# Shaping a minibinder against a bacterial sulfur relay protein

Let's begin with a phenylalanine. It sits on a helix of our target, a bacterial sulfur relay protein of the TusE/DsrC/DsvC family, one turn from a tyrosine and right beside an arginine. Our 78-residue minibinder lays its third helix across that ring.

Here is the target: MPTISVSNTRINVDDEGYLIDFQSWNETVARALAEREGLGELTKDRMDILQFMRDYYKRFNSFPIVQAVCKNLHQSKDCTYEQFPDPLKAWKVAGLPKPTTEVFALLRHNL

And here is the starting binder: SKEAIAKYIKEEIEKIKKDIEAVKKSGLSADKKMKKIVALKNKVLDLLDLQDPEDKALQDQLILVHNNAVRVLIKLAQ

Structure prediction before any mutation:
């Protein structure tokens, strides 16, 4: 499996940019993934969303419902779109595994 | 009151769960079933906007019902 160095951080991602080791994720890994995806700074608001996505995935094996994210984090109503206009990039930066067909369909409906 | 709203949401959850199952078992066309399930999914989203996010158990119930409705939509589209 390829290992990629981003900002002197070694991370194991597949050819599509999905983190291979779910448990290796931390703030440093998230910032390296964000750099790889061409995103800007992971502010506190962005990091809170990513952490919520990981916690939600552990419980529900799916992309979070926007209303639940923003309300729980006390961010603006459209916080996920404001912080991550491309939800698949948010998913990758959160270090979540490559979505199955069902998870992709849930991503589309949770918009 | 927060207690009255939580009770309302719990009652609506049970109605929506029952209605989803009724749609699944109905003789309606796939297209009509999908339209009904979308309406029920949107009701769950409205309830999520209303509920107190500090009530994690109730929030989890709404999330599960929503995701079940979406899974029904996925199967109907196959």
């Amino acid at each position: 499996m390829p290992t990629i160095s981003v900002s002197n951080t070694r991370i194991n991602v597949d050819d599509e940019g999905y983190l291979i080791d779910f448990q290796s994720w931390n703030e440093t890994v998230a910032r390296a993934l964000a750099e790889r995806e061409g995103l800007g700074e992971l502010t506190k608001d962005r990091m809170d969303i990513l952490q919520f996505m990981r916690d939600y995935y552990k419980r529900f094996n799916s992309f979070p419902i926007v209303q639940a994210v923003c309300k729980n984090l006390h961010q603006s109503k459209d916080c996920t779109y404001e912080q991550f206009p491309d939800p698949l990039k948010a998913w990758k930066v959160a270090g979540l595994p490559k979505p199955t067909t069902e998870v992709f369909a849930l991503l589309r409906h949770n918009l | 009151s927060k207690e009255a709203i939580a009770k309302y949401i719990k009652e609506e959850i049970e109605k929506i769960k029952k209605d989803i199952e009724a749609v699944k078992k109905s003789g309606l066309s796939a297209d009509k079933k999908m339209k009904k399930i979308v309406a029920l999914k949107n009701k769950v989203l409205d309830l999520l906007d209303l509920q107190d996010p500090e009530d994690k158990a109730l929030q989890d119930q709404l999330i599960l019902v929503h995701n079940n409705a979406v899974r029904v939509l996925i199967k109907l589209a196959q």

Every structure and every effect on binding that we discuss is inferred by computation, with nothing measured. Substitutions are always in the binder, and each variant is compared with the parent sequence, meaning the best design so far.

## 1. H66T

We start on helix 3, where binder His66 rests against target Ile65, and put in threonine. The result is a predicted loss. The variant has no reliable placement on the target, so we cannot read its contacts. Perhaps a short, branched side chain covers Ile65 less well than a ring.

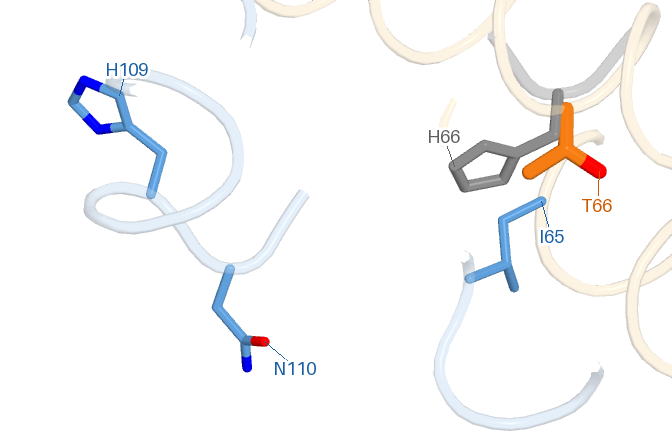
H66T is shown with the old side chain in gray, the new one in orange, and target Ile65, His109 and Asn110 in blue. In every panel, a dashed line is a polar contact in that particular model; some don't hold up in repeat predictions, and the text doesn't count them.

## 2. I63F

One turn back, binder Ile63 touches target Tyr56, Phe60 and Ile65, and here it becomes phenylalanine. Predicted binding is stronger. The ring keeps those neighbors and reaches target Ala68, while binder Asn67 gains a hydrogen bond to target Tyr56. The larger side chain probably fills this hydrophobic patch more completely. I63F joins the parent sequence.

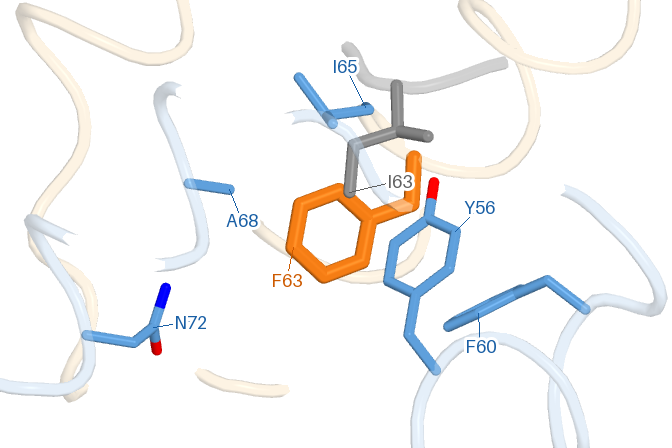
I63F appears among target Tyr56, Phe60, Ile65 and Ala68.

## 3. L45P

Over on helix 2, binder Leu45 lies against target Gln67 and also makes a backbone hydrogen bond to it. What happens with proline? The substitution is predicted to be harmful. Pro45 only grazes that glutamine, and because proline lacks a backbone amide hydrogen, it may also distort the helix.

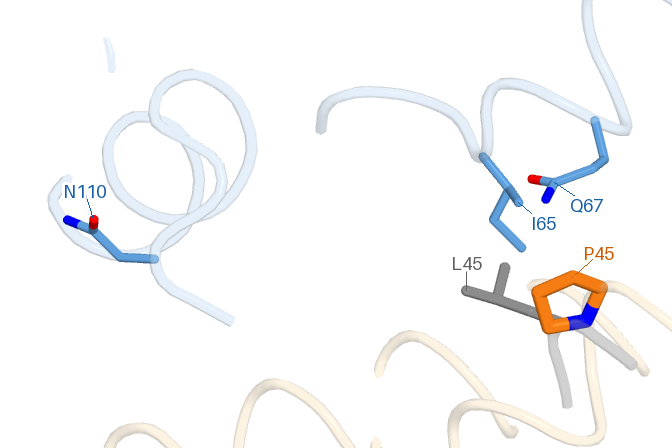
L45P is drawn with target Ile65, Gln67 and Asn110.

## 4. Q51L

In the loop after helix 2, binder Gln51 hydrogen-bonds through its backbone to target Lys71. With leucine in its place, we get a predicted gain. The same bond remains and nothing new appears, so the contacts don't explain the improvement. We carry Q51L forward alongside I63F.

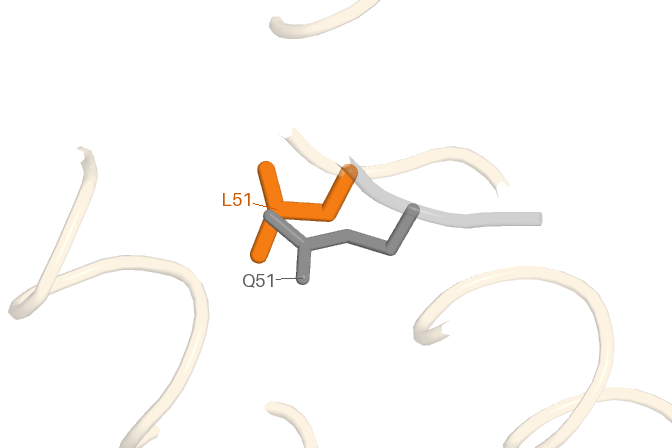
Q51L is shown with no target residue near enough to draw.

## 5. L51Q, P53S and D60V

Now binder Leu51 returns to glutamine, Pro53 becomes serine and Asp60 becomes valine. The two loop residues contact target Lys71, while the aspartate, on helix 3, forms a salt bridge with target Arg59 and touches target Phe60.

This variant is a poorer predicted binder. Glutamine keeps the backbone bond, serine merely brushes target Asn72, and valine retains Phe60 without the salt bridge. Losing the charge pair and undoing Q51L could both contribute.

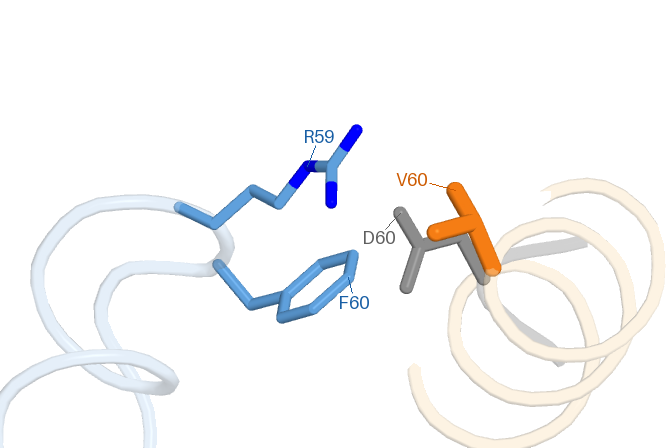
D60V is seen beside target Arg59 and Phe60.

## 6. L51A, F63I and H66Y

Alanine replaces binder Leu51, whose backbone bonds to target Lys71. Isoleucine replaces binder Phe63 in the hydrophobic patch, and tyrosine replaces binder His66 against target Ile65.

Together they give a large predicted loss. Alanine and tyrosine preserve the old contacts, but isoleucine misses target Ile65 and Ala68, and binder Asn67 loses its bond to target Tyr56. Giving up both earlier gains is a plausible cause, though we cannot judge the tyrosine separately.

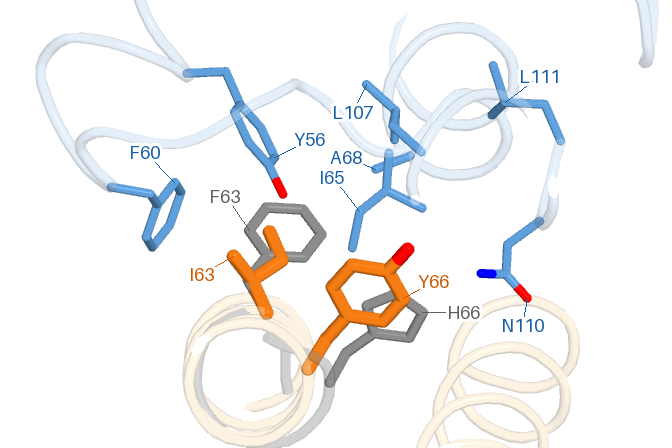
F63I and H66Y appear with target residues including Tyr56, Phe60, Ile65 and Ala68.

## 7. H66Y, N67H and I74L

These substitutions all lie along helix 3. Binder His66, against target Ile65, becomes tyrosine. Binder Asn67, hydrogen-bonded to target Tyr56, becomes histidine. And binder Ile74, touching target Glu102, Ala105 and Leu111, becomes leucine.

The variant is expected to be a much stronger binder. Tyrosine stays on Ile65, and leucine keeps Glu102 and Leu111. The new histidine hydrogen-bonds to both target Tyr56 and Glu102 while lying against target Tyr56 and Ser62. Elsewhere, binder Asp49 gains a hydrogen bond to target Gln67, and binder Val70 meets target Glu102.

Histidine has two ring nitrogens with which to bridge separate partners, which makes it an attractive explanation, but the credit belongs to the group. All three substitutions enter the parent sequence.

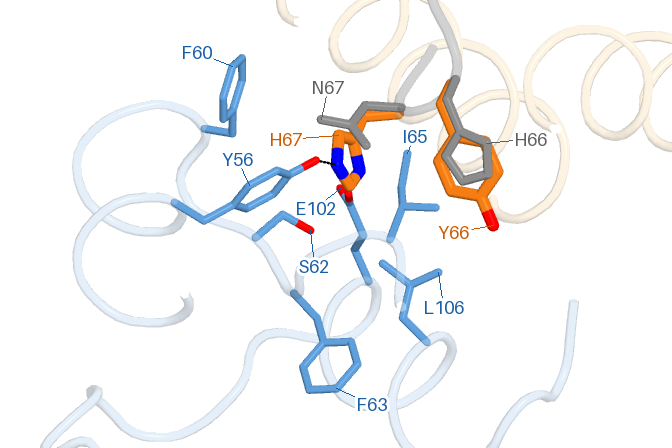
N67H and H66Y are shown with target residues including Tyr56, Ser62, Ile65 and Glu102.

## 8. F63V, Y66G and H67V

Binder Phe63, Tyr66 and His67 together cover the hydrophobic patch and link target Tyr56 to target Glu102. They become valine, glycine and valine, respectively. Predicted binding is far weaker, and no dependable arrangement of the complex emerges. Removing these rings probably hollows out the interface, and glycine may loosen the helix too.

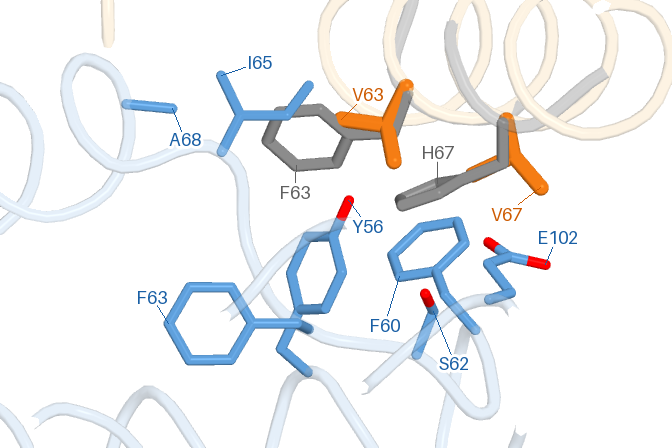
H67V and F63V are overlaid on the parent sequence's pose, near target Tyr56, Phe60, Ile65 and Glu102.

## 9. D49H, Q59N and D60V

On helix 2, binder Asp49 bonds to target Gln67 and Lys71, and it becomes histidine. On helix 3, binder Gln59, bonded to target Asn72, becomes asparagine, and binder Asp60, paired with target Arg59, becomes valine.

We see a predicted loss. Histidine keeps only the backbone bond to Lys71, asparagine hardly reaches Asn72, and valine touches target Arg59 and Phe60 with no salt bridge. Binder Leu45 also leaves target Gln67. The missing polar interactions may matter collectively.

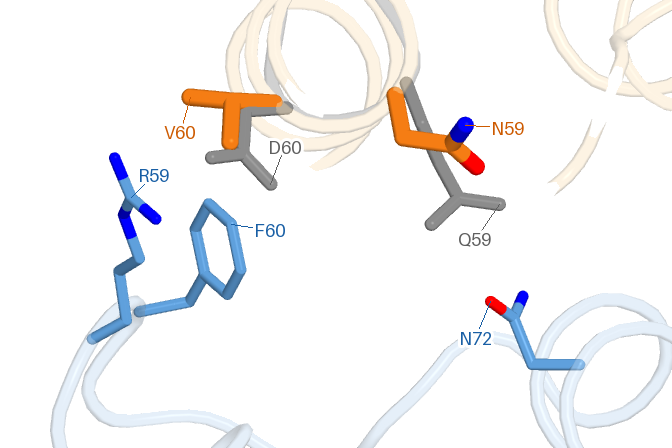
D60V and Q59N are drawn with target Arg59, Phe60 and Asn72.

## 10. D60E

Here binder Asp60 alone changes, to glutamate, where it meets target Arg59 and Phe60. The variant is expected to be a weaker binder. Both local contacts survive, including the salt bridge, but binder Arg71 loses target Glu102 and binder Leu73 loses target Leu111. The extra methylene may shift the helix enough to disturb its far end.

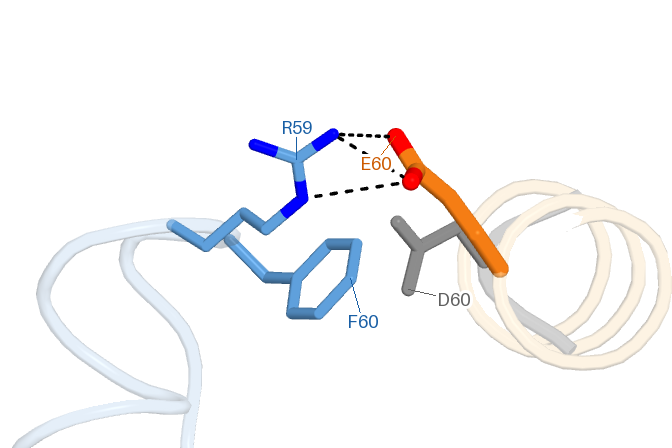
D60E sits next to target Arg59 and Phe60.

## 11. F63L

Binder Phe63 nestles among target Tyr56, Phe60, Ile65 and Ala68. Suppose it becomes leucine. That is predicted to be very harmful. Leucine touches the same residues, yet binder His67 loses its bond to target Glu102, and binder Asp49 its backbone bond to target Lys71. The flat ring probably provides a fit that also positions the surrounding interface.

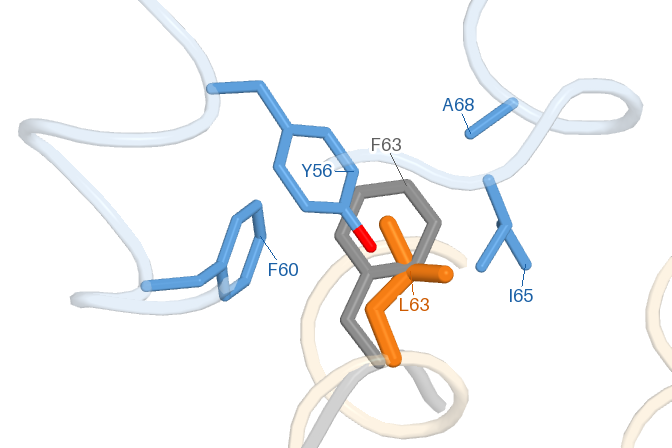
F63L is surrounded by target Tyr56, Phe60, Ile65 and Ala68.

## 12. L45V

We return to binder Leu45, with its packing and backbone bond to target Gln67, and try valine. The substitution is predicted to be harmless, with no clear gain either. Valine still touches Gln67, although the hydrogen bonds to it from binder positions 45 and 49 disappear. Those bonds therefore seem dispensable. The parent sequence keeps leucine.

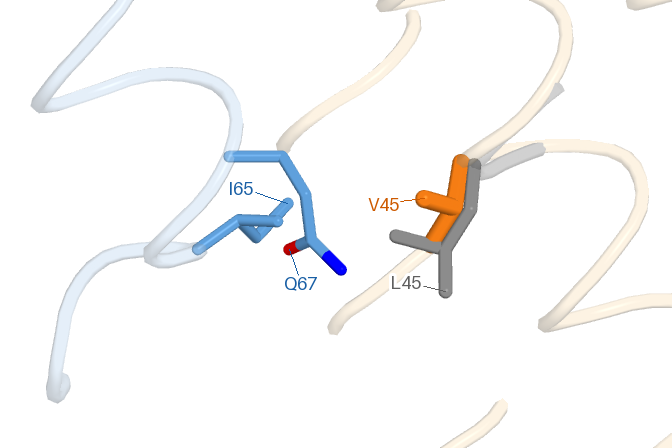
L45V appears beside target Ile65 and Gln67.

## 13. L45Y, H67D and R71Y

Tyrosines replace binder Leu45, at target Gln67, and binder Arg71, which forms a salt bridge from helix 3 to target Glu102. Aspartate replaces binder His67, the link between target Tyr56 and Glu102.

This is a much poorer predicted binder, and its position on the target is uncertain. Charge is a likely factor, since Glu102 loses a positive partner and would face a negative one.

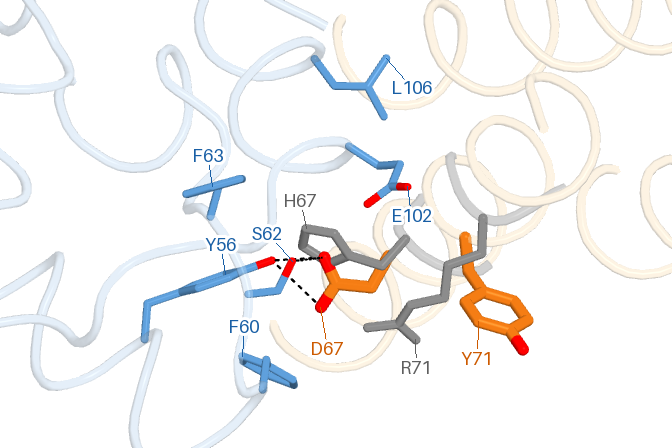
H67D and R71Y are shown with target residues including Tyr56, Phe60, Ser62 and Glu102.

## 14. L74I

Near the end of helix 3, binder Leu74 touches target Glu102 and Leu111. When it reverts to isoleucine, predicted binding is essentially unchanged. Isoleucine contacts target Thr101, Glu102 and Ala105, so either shape seems to find a surface here. This suggests that variant 7 owes its predicted gain mainly to H66Y, N67H or both. Leucine stays in the parent sequence.

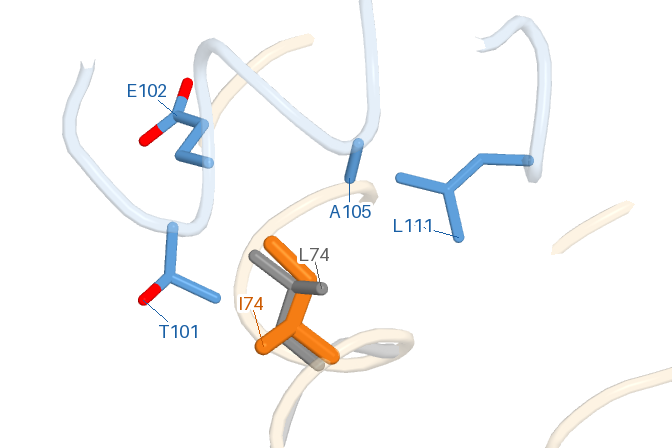
L74I is drawn with target Thr101, Glu102, Ala105 and Leu111.

## 15. L50Y, L64V and R71M

Binder Leu50, on helix 2 and just brushing target Lys71, becomes tyrosine. On helix 3, binder Leu64, against target Phe60, becomes valine, and binder Arg71, paired with target Glu102, becomes methionine.

Predicted binding is weaker. Each new residue keeps its neighbor, but methionine cannot form the salt bridge, and binder Leu45 and Asp49 let go of target Gln67. The missing charge may contribute, though this variant doesn't isolate it.

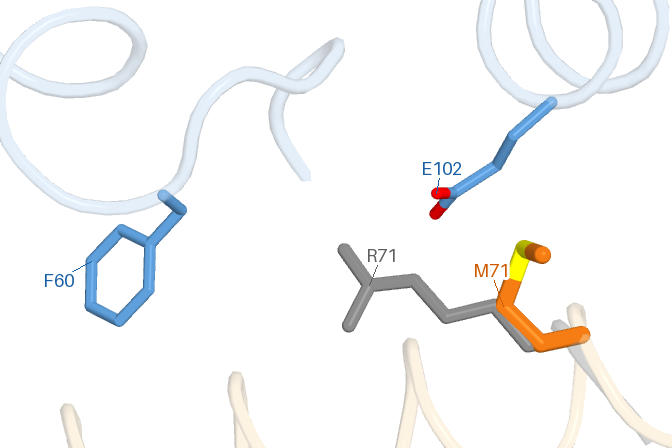
R71M is seen with target Phe60 and Glu102.

## 16. L45R, L48P and F63W

On helix 2, arginine replaces binder Leu45 at target Gln67, and proline replaces binder Leu48, which touches target Ile65 and bonds through its backbone to target Lys71. In the hydrophobic patch, binder Phe63 becomes tryptophan.

The predicted loss is large. Arginine only skims Ile65, and proline keeps just the backbone bond. Tryptophan holds the patch and even reaches target Phe52. Proline may disrupt helix 2, or the bigger ring may crowd the site, but we cannot separate those possibilities.

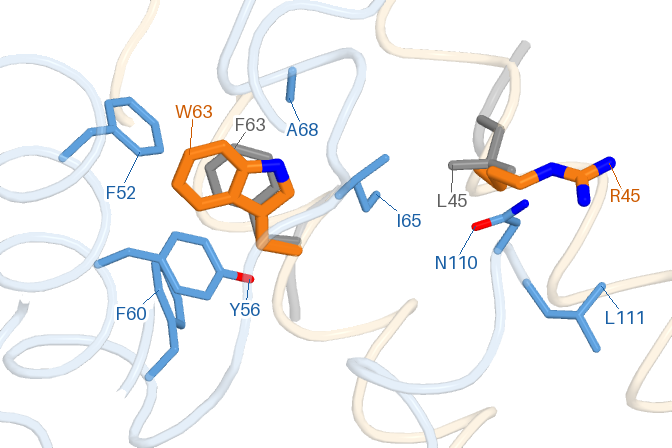
F63W and L45R appear with target residues including Phe52, Tyr56, Phe60 and Ile65.

## 17. L45Y, L48Q and K56T

Binder Leu45 and Leu48, which between them contact target Ile65, Gln67 and Lys71, become tyrosine and glutamine. Binder Lys56, hydrogen-bonded from helix 3 to target Asn72, becomes threonine.

The combination is predicted to be very harmful, leaving no trustworthy picture of the complex. One possible cause is that polar glutamine makes a poor partner for the hydrophobic Ile65.

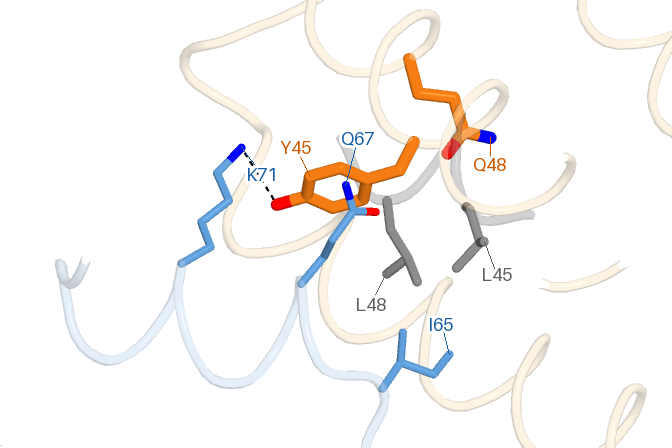
L45Y and L48Q are drawn with target Ile65, Gln67 and Lys71.

## 18. R71W

Binder Arg71 lies along target Glu102 and pairs with its charge. With tryptophan there, we have a poorer predicted binder. The new ring finds no consistent contact with the target. Taken with variant 15, this suggests that the position benefits from a long, positively charged side chain.

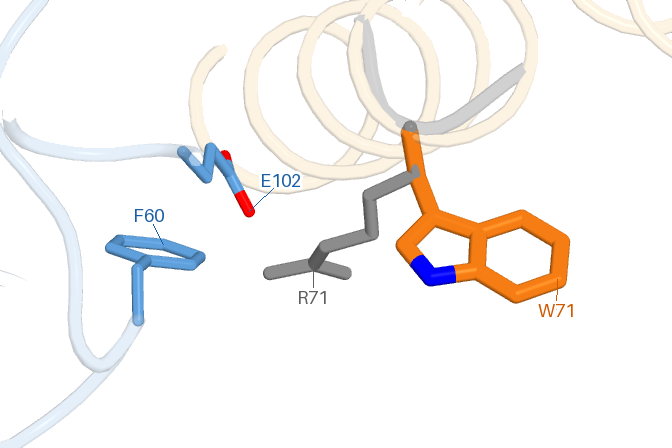
R71W is shown near target Phe60 and Glu102.

## What this target wants from a binder

The best design overall is variant 7, which carries Q51L, I63F, H66Y, N67H and I74L and is expected to be a much stronger binder than the starting design.

Here is its sequence: SKEAIAKYIKEEIEKIKKDIEAVKKSGLSADKKMKKIVALKNKVLDLLDLLDPEDKALQDQLFLVYHNAVRVLLKLAQ

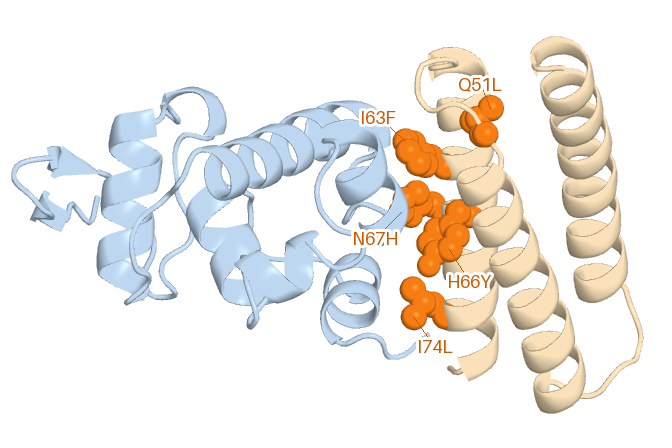
The whole final complex has the target in pale blue, the binder in pale orange, and side chains that differ from the start as orange spheres.

The predictions favor an interface centered on binder helix 3. At position 63 they prefer phenylalanine to isoleucine or leucine, set among target Tyr56, Phe60, Ile65 and Ala68. Beside it they favor binder Tyr66 and His67 as a pair, one covering target Ile65 and the other bridging target Tyr56 and Glu102.

Around that center, they favor complementary charges, with binder Asp60 facing target Arg59 and binder Arg71 facing target Glu102. Length seems to matter too, since even glutamate at 60 brings a predicted loss.

Toward the binder's edges, leucine or valine serves at 45, and leucine or isoleucine at 74. Leucine is preferred to glutamine at 51, in a stretch whose backbone holds target Lys71. Keeping binder Leu48 also looks prudent, although it changes only in combinations.

What the predictions discourage is proline in helix 2, smaller side chains in place of the central rings, and the removal of either salt bridge.